The target is a DUF600 family protein from Thermomonosporaceae.

Target sequence: MTHPEQVLRSPKERETVNGAVRALRSAAPSGWERLDFEFRATVGIDSASLEVEGPDGERRQTMPPGQAVGKMDELRRVMYRRDKGAWFTARLQIERSGHFSAEFDYDGEPEFTPPLTPSAYALDLDRFPRSEDNIPDWLRDKLDARDGAGGRAGQT

Starting minibinder sequence: MKIKEVDLPFDPNKNILAGFKFVHLNTHIDGTKVYFFYNKKTKLELRVIKKGDDVVILLVEFDQ

Co-folded model of the target and the binder:
Amino acid sequence: MTHPEQVLRSPKERETVNGAVRALRSAAPSGWERLDFEFRATVGIDSASLEVEGPDGERRQTMPPGQAVGKMDELRRVMYRRDKGAWFTARLQIERSGHFSAEFDYDGEPEFTPPLTPSAYALDLDRFPRSEDNIPDWLRDKLDARDGAGGRAGQT
Amino acid sequence: MKIKEVDLPFDPNKNILAGFKFVHLNTHIDGTKVYFFYNKKTKLELRVIKKGDDVVILLVEFDQ
């Protein structure tokens, strides 16, 4: 029962997500009700944030555990899709009940602070190539900003 | 933007300065980690850059 529209297509992908979720739950402060974990990545750099909601609805940013960051880095590699590439942003929302959701954005420009250079995206596309039809306009703009029309040139 | 290197003691497991709260963590492929903290009252950002045993702390102001 393989479905091309399924977000997680393999046991390895599901196992890796579950590992990230376990790491996040284990690191969460006492009394947490909801965890909102966001992970943005290119091959050269990733950025992670963890927001914890307590029982009174108060939300605060908390240092994400290294194990969850590592699992998401691994997940990005395993989830590579030959024509779509690798996603740039993942978001895990975890409830105390044990339910969680996972979203992966292959096409949206990731929100890095500080912003990455165009070269960082070019390097990522070299490692995780995509078909032309799946290169969004913002990413093509980054590639063009390096040295003009050559696309991913061997020398820049 | 103004950037000043500061000589402060840092322990990533503790609050490092009054008013600075953690925002996010950037991890570079070479293993360098950058912890970002922000102070809403002063509008200053603190960046703690760790590479192995080396620690550099930057105070960043985004004005203009």
């Amino acid at each position: 029962m393989t479905h091309p529209e399924q977000v997680l297509r393999s046991p390895k992908e599901r196992e890796t997500v579950n590992g990230a979720v376990r790491a996040l739950r284990s690191a969460a402060p006492s009394g947490w009700e909801r965890l909102d974990f966001e992970f943005r990545a290119t091959v050269g750099i990733d950025s992670a944030s963890l927001e914890v909601e307590g029982p009174d609805g108060e939300r605060r940013q908390t240092m994400p555990p290294g194990q969850a960051v590592g699992k998401m880095d691994e997940l990005r590699r395993v989830m590579y899709r030959r024509d779509k590439g690798a996603w740039f942003t993942a978001r895990l929302q975890i409830e105390r009940s044990g339910h969680f959701s996972a979203e992966f954005d292959y096409d949206g420009e990731p929100e890095f602070t500080p912003p990455l250079t165009p070269s960082a995206y070019a390097l990522d596309l070299d490692r995780f190539p995509r078909s032309e039809d799946n290169i969004p306009d913002w990413l093509r703009d980054k590639l063009d900003a390096r040295d003009g029309a050559g696309g991913r040139a061997g020398q820049t | 933007m103004k950037i000043k290197e500061v000589d402060l003691p840092f322990d990533p497991n503790k609050n490092i300065l009054a008013g600075f709260k953690f925002v996010h963590l950037n991890t570079h492929i070479d293993g360098t980690k950058v912890y970002f903290f922000y102070n809403k009252k002063t509008k200053l950002e603190l960046r703690v850059i760790k590479k192995g045993d080396d620690v550099v702390i930057l105070l960043v102001e985004f004005d203009q």

All structures and effects on binding described here are computed, not measured.

## Design 1: positions 27, 28 and 47

For the binder carrying Thr27Phe, His28Ile and Arg47Val, predicted association is disfavored relative to the starting baseline. Originally, Thr27 pairs its backbone with target Asp46, His28 rests on target Ile45, and Arg47 grazes target Pro114. The mutant cannot be placed reliably, leaving the cause unclear.

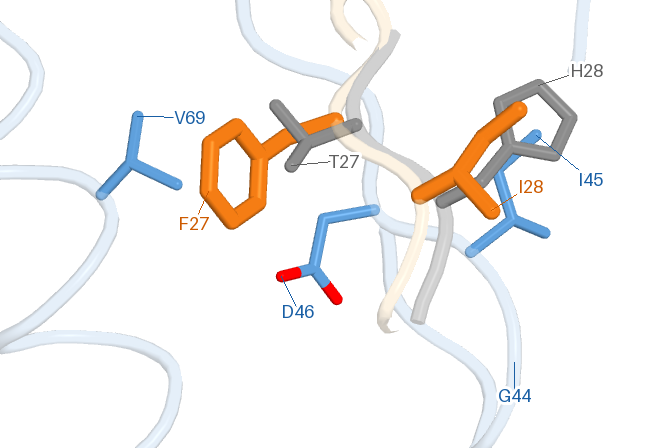
Thr27Phe and His28Ile near target Ile45 and Asp46, with old side chains gray, new ones orange and target residues blue. The close-ups each come from a single predicted structure, whose polar contacts are dashed; only those that persist from model to model count as bonds in the text.

## Design 2: positions 22 and 25

The binding call for Phe22Met with Leu25Trp is a large predicted loss. In the baseline, Phe22 lies along target residues 61–64, and Leu25 shares a backbone hydrogen bond with target Ala48. Tryptophan may crowd that pairing, but no dependable pose emerges and neither mutation is tested alone.

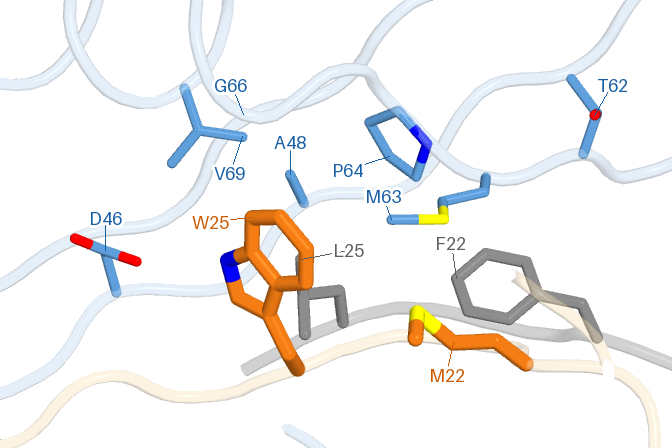
Leu25Trp and Phe22Met near target Ala48, Met63 and Pro64.

## Design 3: positions 25 and 47

The Leu25Val, Arg47Ile form is predicted to grip the target about as tightly as the baseline. Val25 keeps the backbone bond and adds packing against target Ala48 and Pro64, while Ile47 gives up a marginal contact with target Pro114.

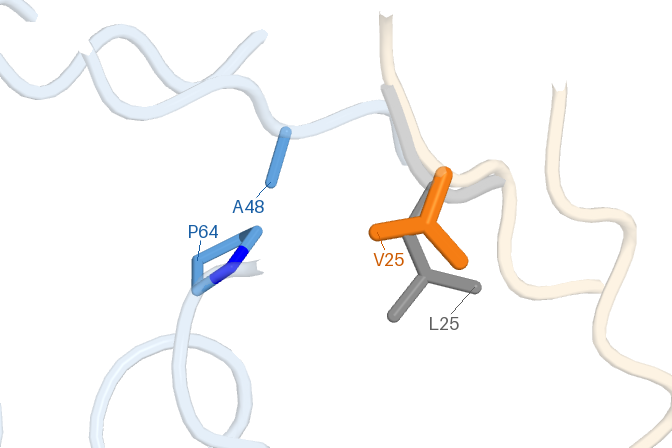
Leu25Val beside target Ala48 and Pro64.

## Design 4: positions 25 and 29

Leu25Ile with Ile29Val gets a computed call of little difference. Ile25 adds the same packing as valine, and Val29 retains the contact and backbone bond with target Gly44. Both positions bond through the main chain, which may explain their tolerance of similar side chains.

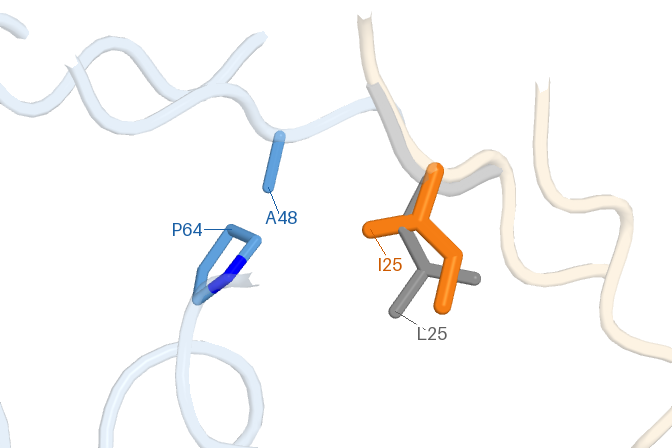
Leu25Ile beside target Ala48 and Pro64.

## Design 5: positions 28 and 40

On this prediction, His28Tyr with Lys40Pro would leave binding about the same. Tyrosine replaces histidine against target Ile45, and binder loop position 40 has no lasting target contact either way.

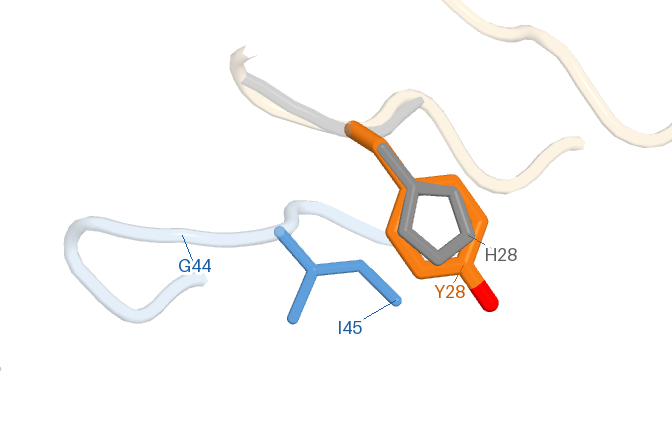
His28Tyr beside target Gly44 and Ile45.

## Design 6: positions 4 and 28

Lys4Arg with His28Phe enters as a predicted improvement and becomes the baseline. Binder position 4 makes no stable target contact, while Phe28 still sits on target Ile45. A nonpolar ring plausibly suits that aliphatic side chain better than histidine or tyrosine, though its effect is not isolated.

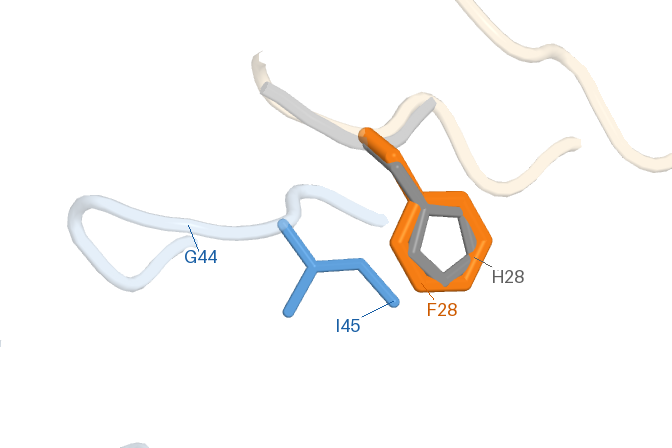
His28Phe beside target Gly44 and Ile45.

## Design 7: positions 16, 26 and 62

With Ile16Thr, Asn26Asp and Phe62Pro, modelled association is favored over the baseline, and all three carry forward. Asp26 keeps the hydrogen bond to target Ser47 but, lacking asparagine's donor, loses the one to target Thr113's backbone. Binder His24 also stops packing there.

Neither loop mutation contacts the target steadily, but binder Phe10 now meets target Met63, and binder Asn15 touches target Thr62 and bonds to the Met63 backbone. A loop adjustment may therefore contribute.

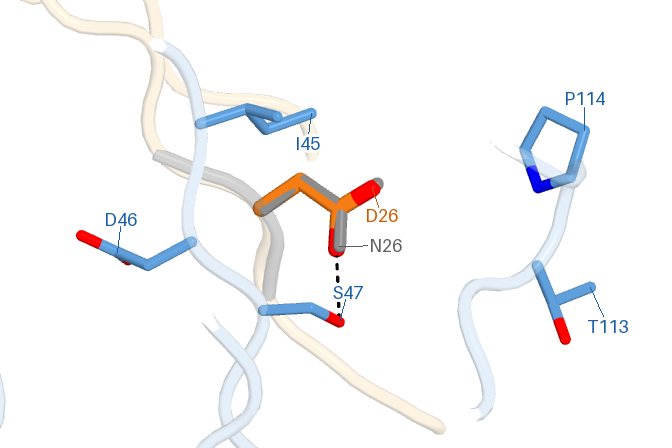
Asn26Asp near target Ile45, Ser47 and Thr113.

## Design 8: positions 22 and 23

The call for Phe22Ile with Val23Met is a predicted gain, and both join the baseline. Ile22 covers target Gln61, Thr62 and Met63 but no longer reaches Pro64, and binder position 23 stays peripheral. Binder His24 regains its packing on target Thr113, while binder Phe10 leaves target Met63. These exchanges do not clearly explain the gain.

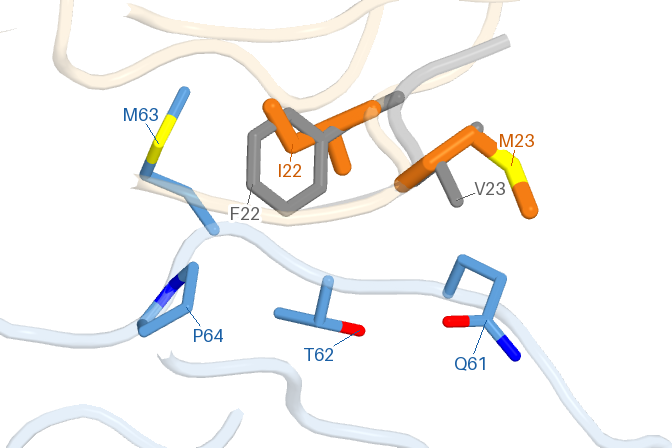
Phe22Ile and Val23Met along target Gln61 through Pro64.

## Design 9: positions 25 and 36

The Leu25Ile, Phe36Leu form is expected to grip far less tightly. Leu36 loses the ring's contact with target Pro114, binder His24 disengages from target Thr113, and binder Ile22 leaves target Gln61. Ile25 keeps its backbone bond and is tolerated in design 4, so suspicion falls on Leu36: aromatic faces pack well against proline.

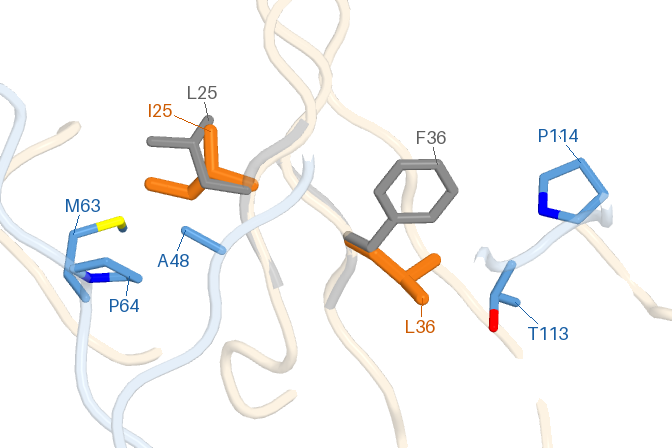
Leu25Ile and Phe36Leu with target Ala48, Pro64, Thr113 and Pro114.

## Design 10: positions 22 and 26

For Ile22Phe with Asp26Trp, the computed call is little difference. Phe22 trades target Gln61 for Pro64, and Trp26 spreads onto target Ile45, Phe112, Thr113, Pro114 and Leu116. However, binder positions 24 and 26 both lose hydrogen bonds to target Ser47, perhaps offsetting the extra packing.

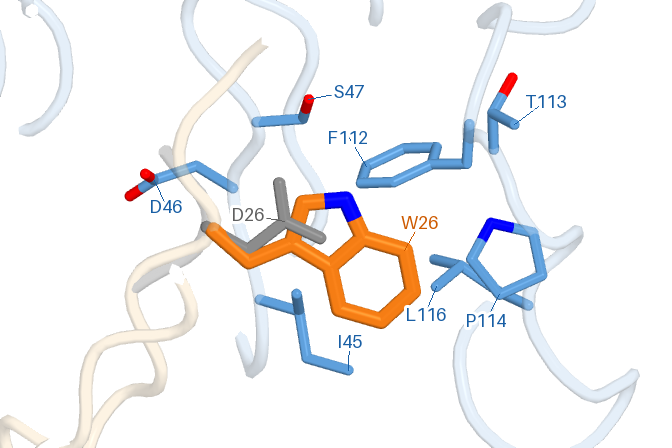
Asp26Trp among target Ile45, Ser47, Phe112, Pro114 and Leu116.

## Design 11: positions 15 and 24

As modelled, Asn15Ser with His24Arg would make binding essentially no different. Both remain hydrogen-bond donors, and they preserve the bonds to the backbones of target Met63 and Thr113, respectively. Position 24's bond to target Ser47 and binder Phe36's contact with target Pro114 disappear without evident net cost.

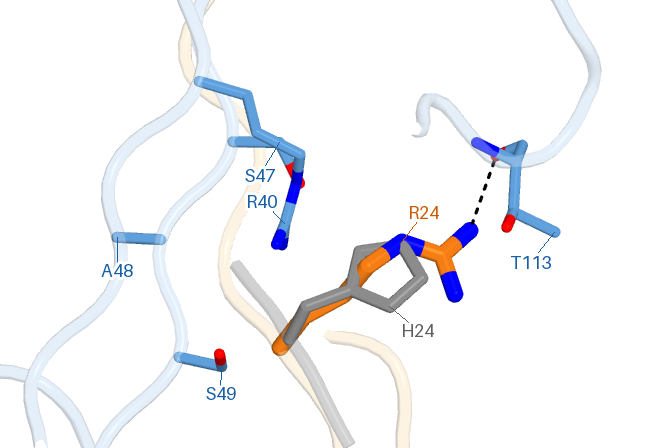
His24Arg near target Ser47, Ser49 and Thr113.

## Design 12: positions 12 and 36

Pro12Val with Phe36Tyr registers no appreciable predicted change from the baseline. Position 12 only brushes target Met63 before and after. Tyr36 stays against target Pro114, consistent with a preference for an aromatic ring here.

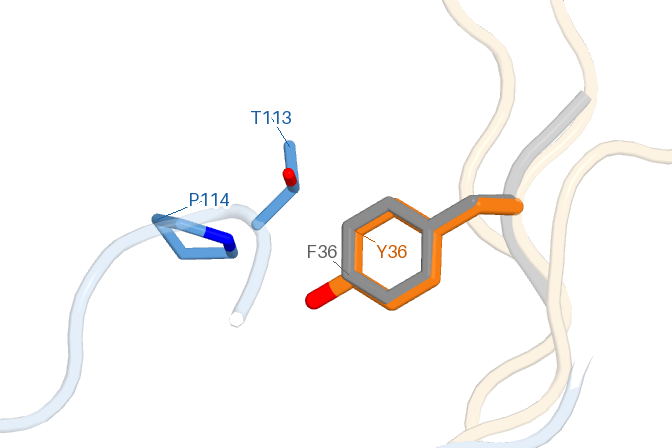
Phe36Tyr beside target Thr113 and Pro114.

## Design 13: positions 22 and 23

For the binder carrying Ile22Asp and Met23Thr, predicted association is strongly disfavored. Isoleucine's packing along target residues 61–63 shrinks to a glancing contact with Gln61, while position 23 remains marginal. Binder His24 and Phe36 lose contacts too. A likely cause is placing a short, charged side chain where hydrophobic ones fit.

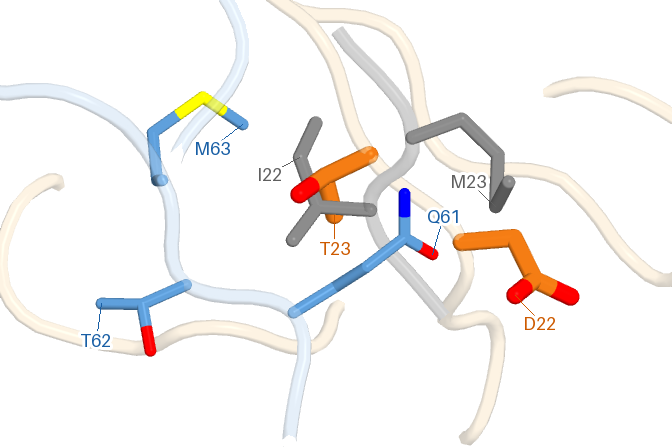
Ile22Asp and Met23Thr near target Gln61, Thr62 and Met63.

## Design 14: positions 15, 23 and 36

The binding call for Asn15Leu, Met23Ser and Phe36Ser is a large predicted loss. Leu15 lets go of target Thr62 and Met63, Ser36 loses target Pro114, and Ser23 stays peripheral. Binder His24 also loses its bonds to target Ser47 and Thr113. Removing the loop's polar group, the aromatic ring, or both could be responsible.

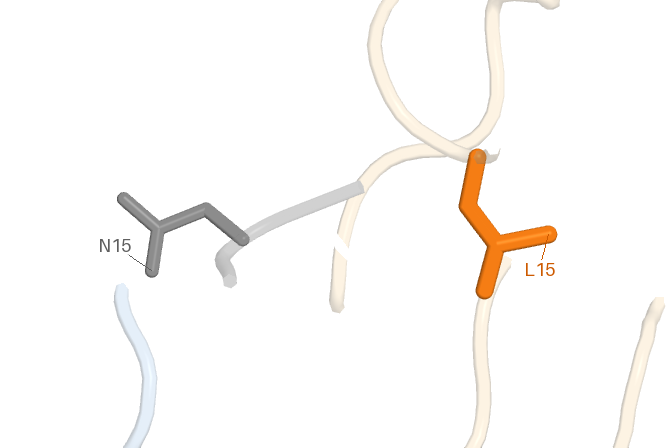
Asn15Leu, with the old binder overlaid on the new pose and no target residue near enough to draw.

## Design 15: positions 28 and 29

The Phe28Leu, Ile29Thr form is predicted to hold on about as tightly as the baseline. Leu28 still meets target Ile45, suggesting that a nonpolar side chain can serve without a ring. Thr29 maintains the backbone bond and packing with target Gly44.

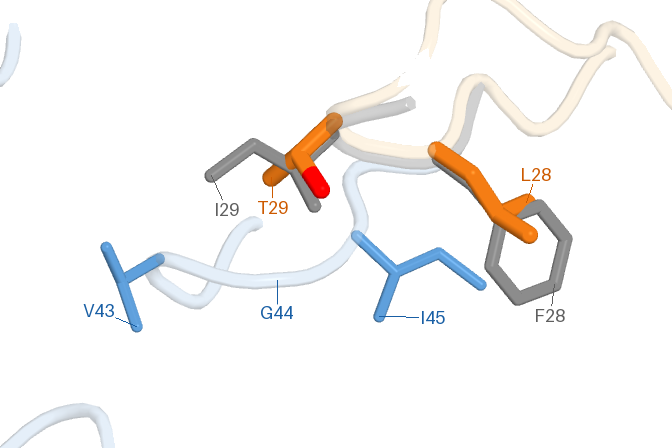
Phe28Leu and Ile29Thr beside target Val43, Gly44 and Ile45.

## Design 16: positions 12, 24 and 37

Pro12Trp, His24Leu and Phe37Met draw a computed call of far worse. In the baseline, Pro12 and Phe37 only skim target Met63, whereas His24 bridges target Ser47 and Thr113. Leucine's side chain cannot make those hydrogen bonds, but without a trustworthy pose this explanation is tentative.

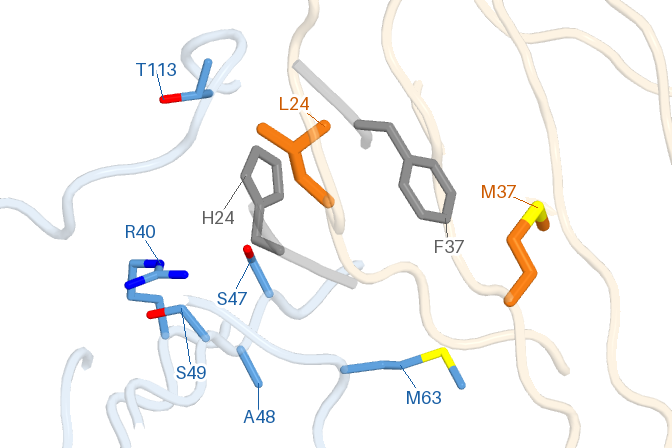
His24Leu and Phe37Met near target Ser47, Met63 and Thr113.

## Design 17: positions 15, 27 and 28

On this prediction, Asn15Gln, Thr27Arg and Phe28Met would make binding much weaker. All three keep their contacts, and Arg27 even adds a salt bridge to target Asp46 and packing on Val69. Meanwhile, binder His24 loses its bonds to target Ser47 and Thr113, and binder Ile22 leaves target Gln61. These indirect losses may outweigh the local gains.

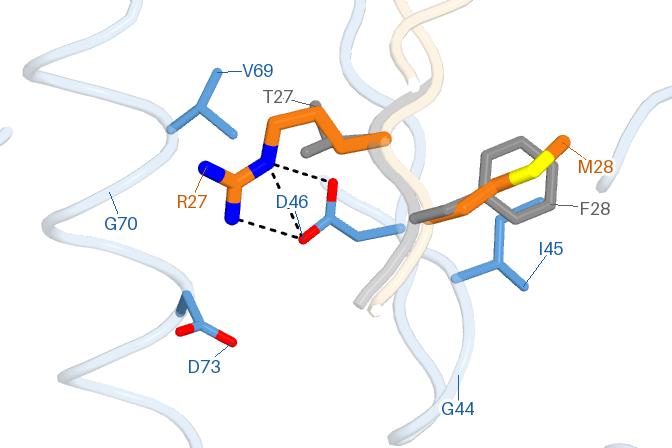
Thr27Arg and Phe28Met near target Ile45, Asp46 and Val69.

## What this target wants

Design 8 is the overall best, with a confidently modelled interface and far better predicted binding than the start. It carries Lys4Arg, Ile16Thr, Phe22Ile, Val23Met, Asn26Asp, His28Phe and Phe62Pro.

Final sequence: MKIREVDLPFDPNKNTLAGFKIMHLDTFIDGTKVYFFYNKKTKLELRVIKKGDDVVILLVEPDQ

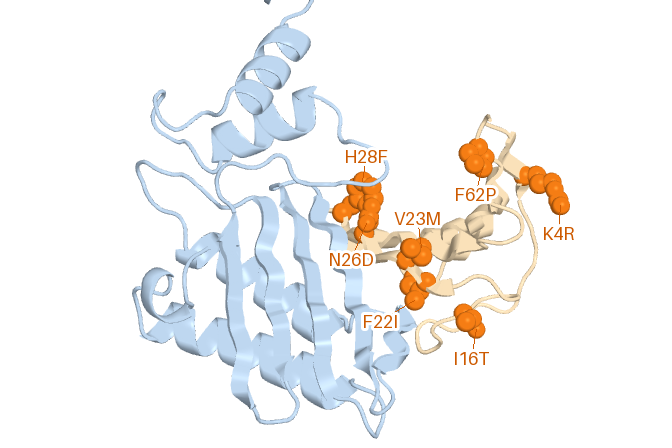
The final complex, with the target pale blue, the binder pale orange and mutated side chains as orange spheres.

The predictions favor a binder strand whose backbone at positions 25, 27 and 29 pairs with target Ala48, Asp46 and Gly44. Leucine, valine or isoleucine can fit at 25. Nonpolar side chains are favored at 22 (isoleucine or phenylalanine), along target residues 61–63, and at 28 (phenylalanine or leucine), against target Ile45. An aromatic at 36 covers target Pro114, and binder Tyr35, never varied, rests on target Met63.

Hydrogen-bond donors are favored at binder positions 15 and 24, facing the backbones of target Met63 and Thr113. Position 26 can either bond to target Ser47 or pack more broadly.

The predictions argue against aspartate at 22, leucine at 15 or 24, tryptophan at 25, bulky residues at 27 and losing the ring at 36, although each is tested only alongside other mutations. Extra contacts alone do not ensure a predicted gain, especially when existing hydrogen bonds are lost.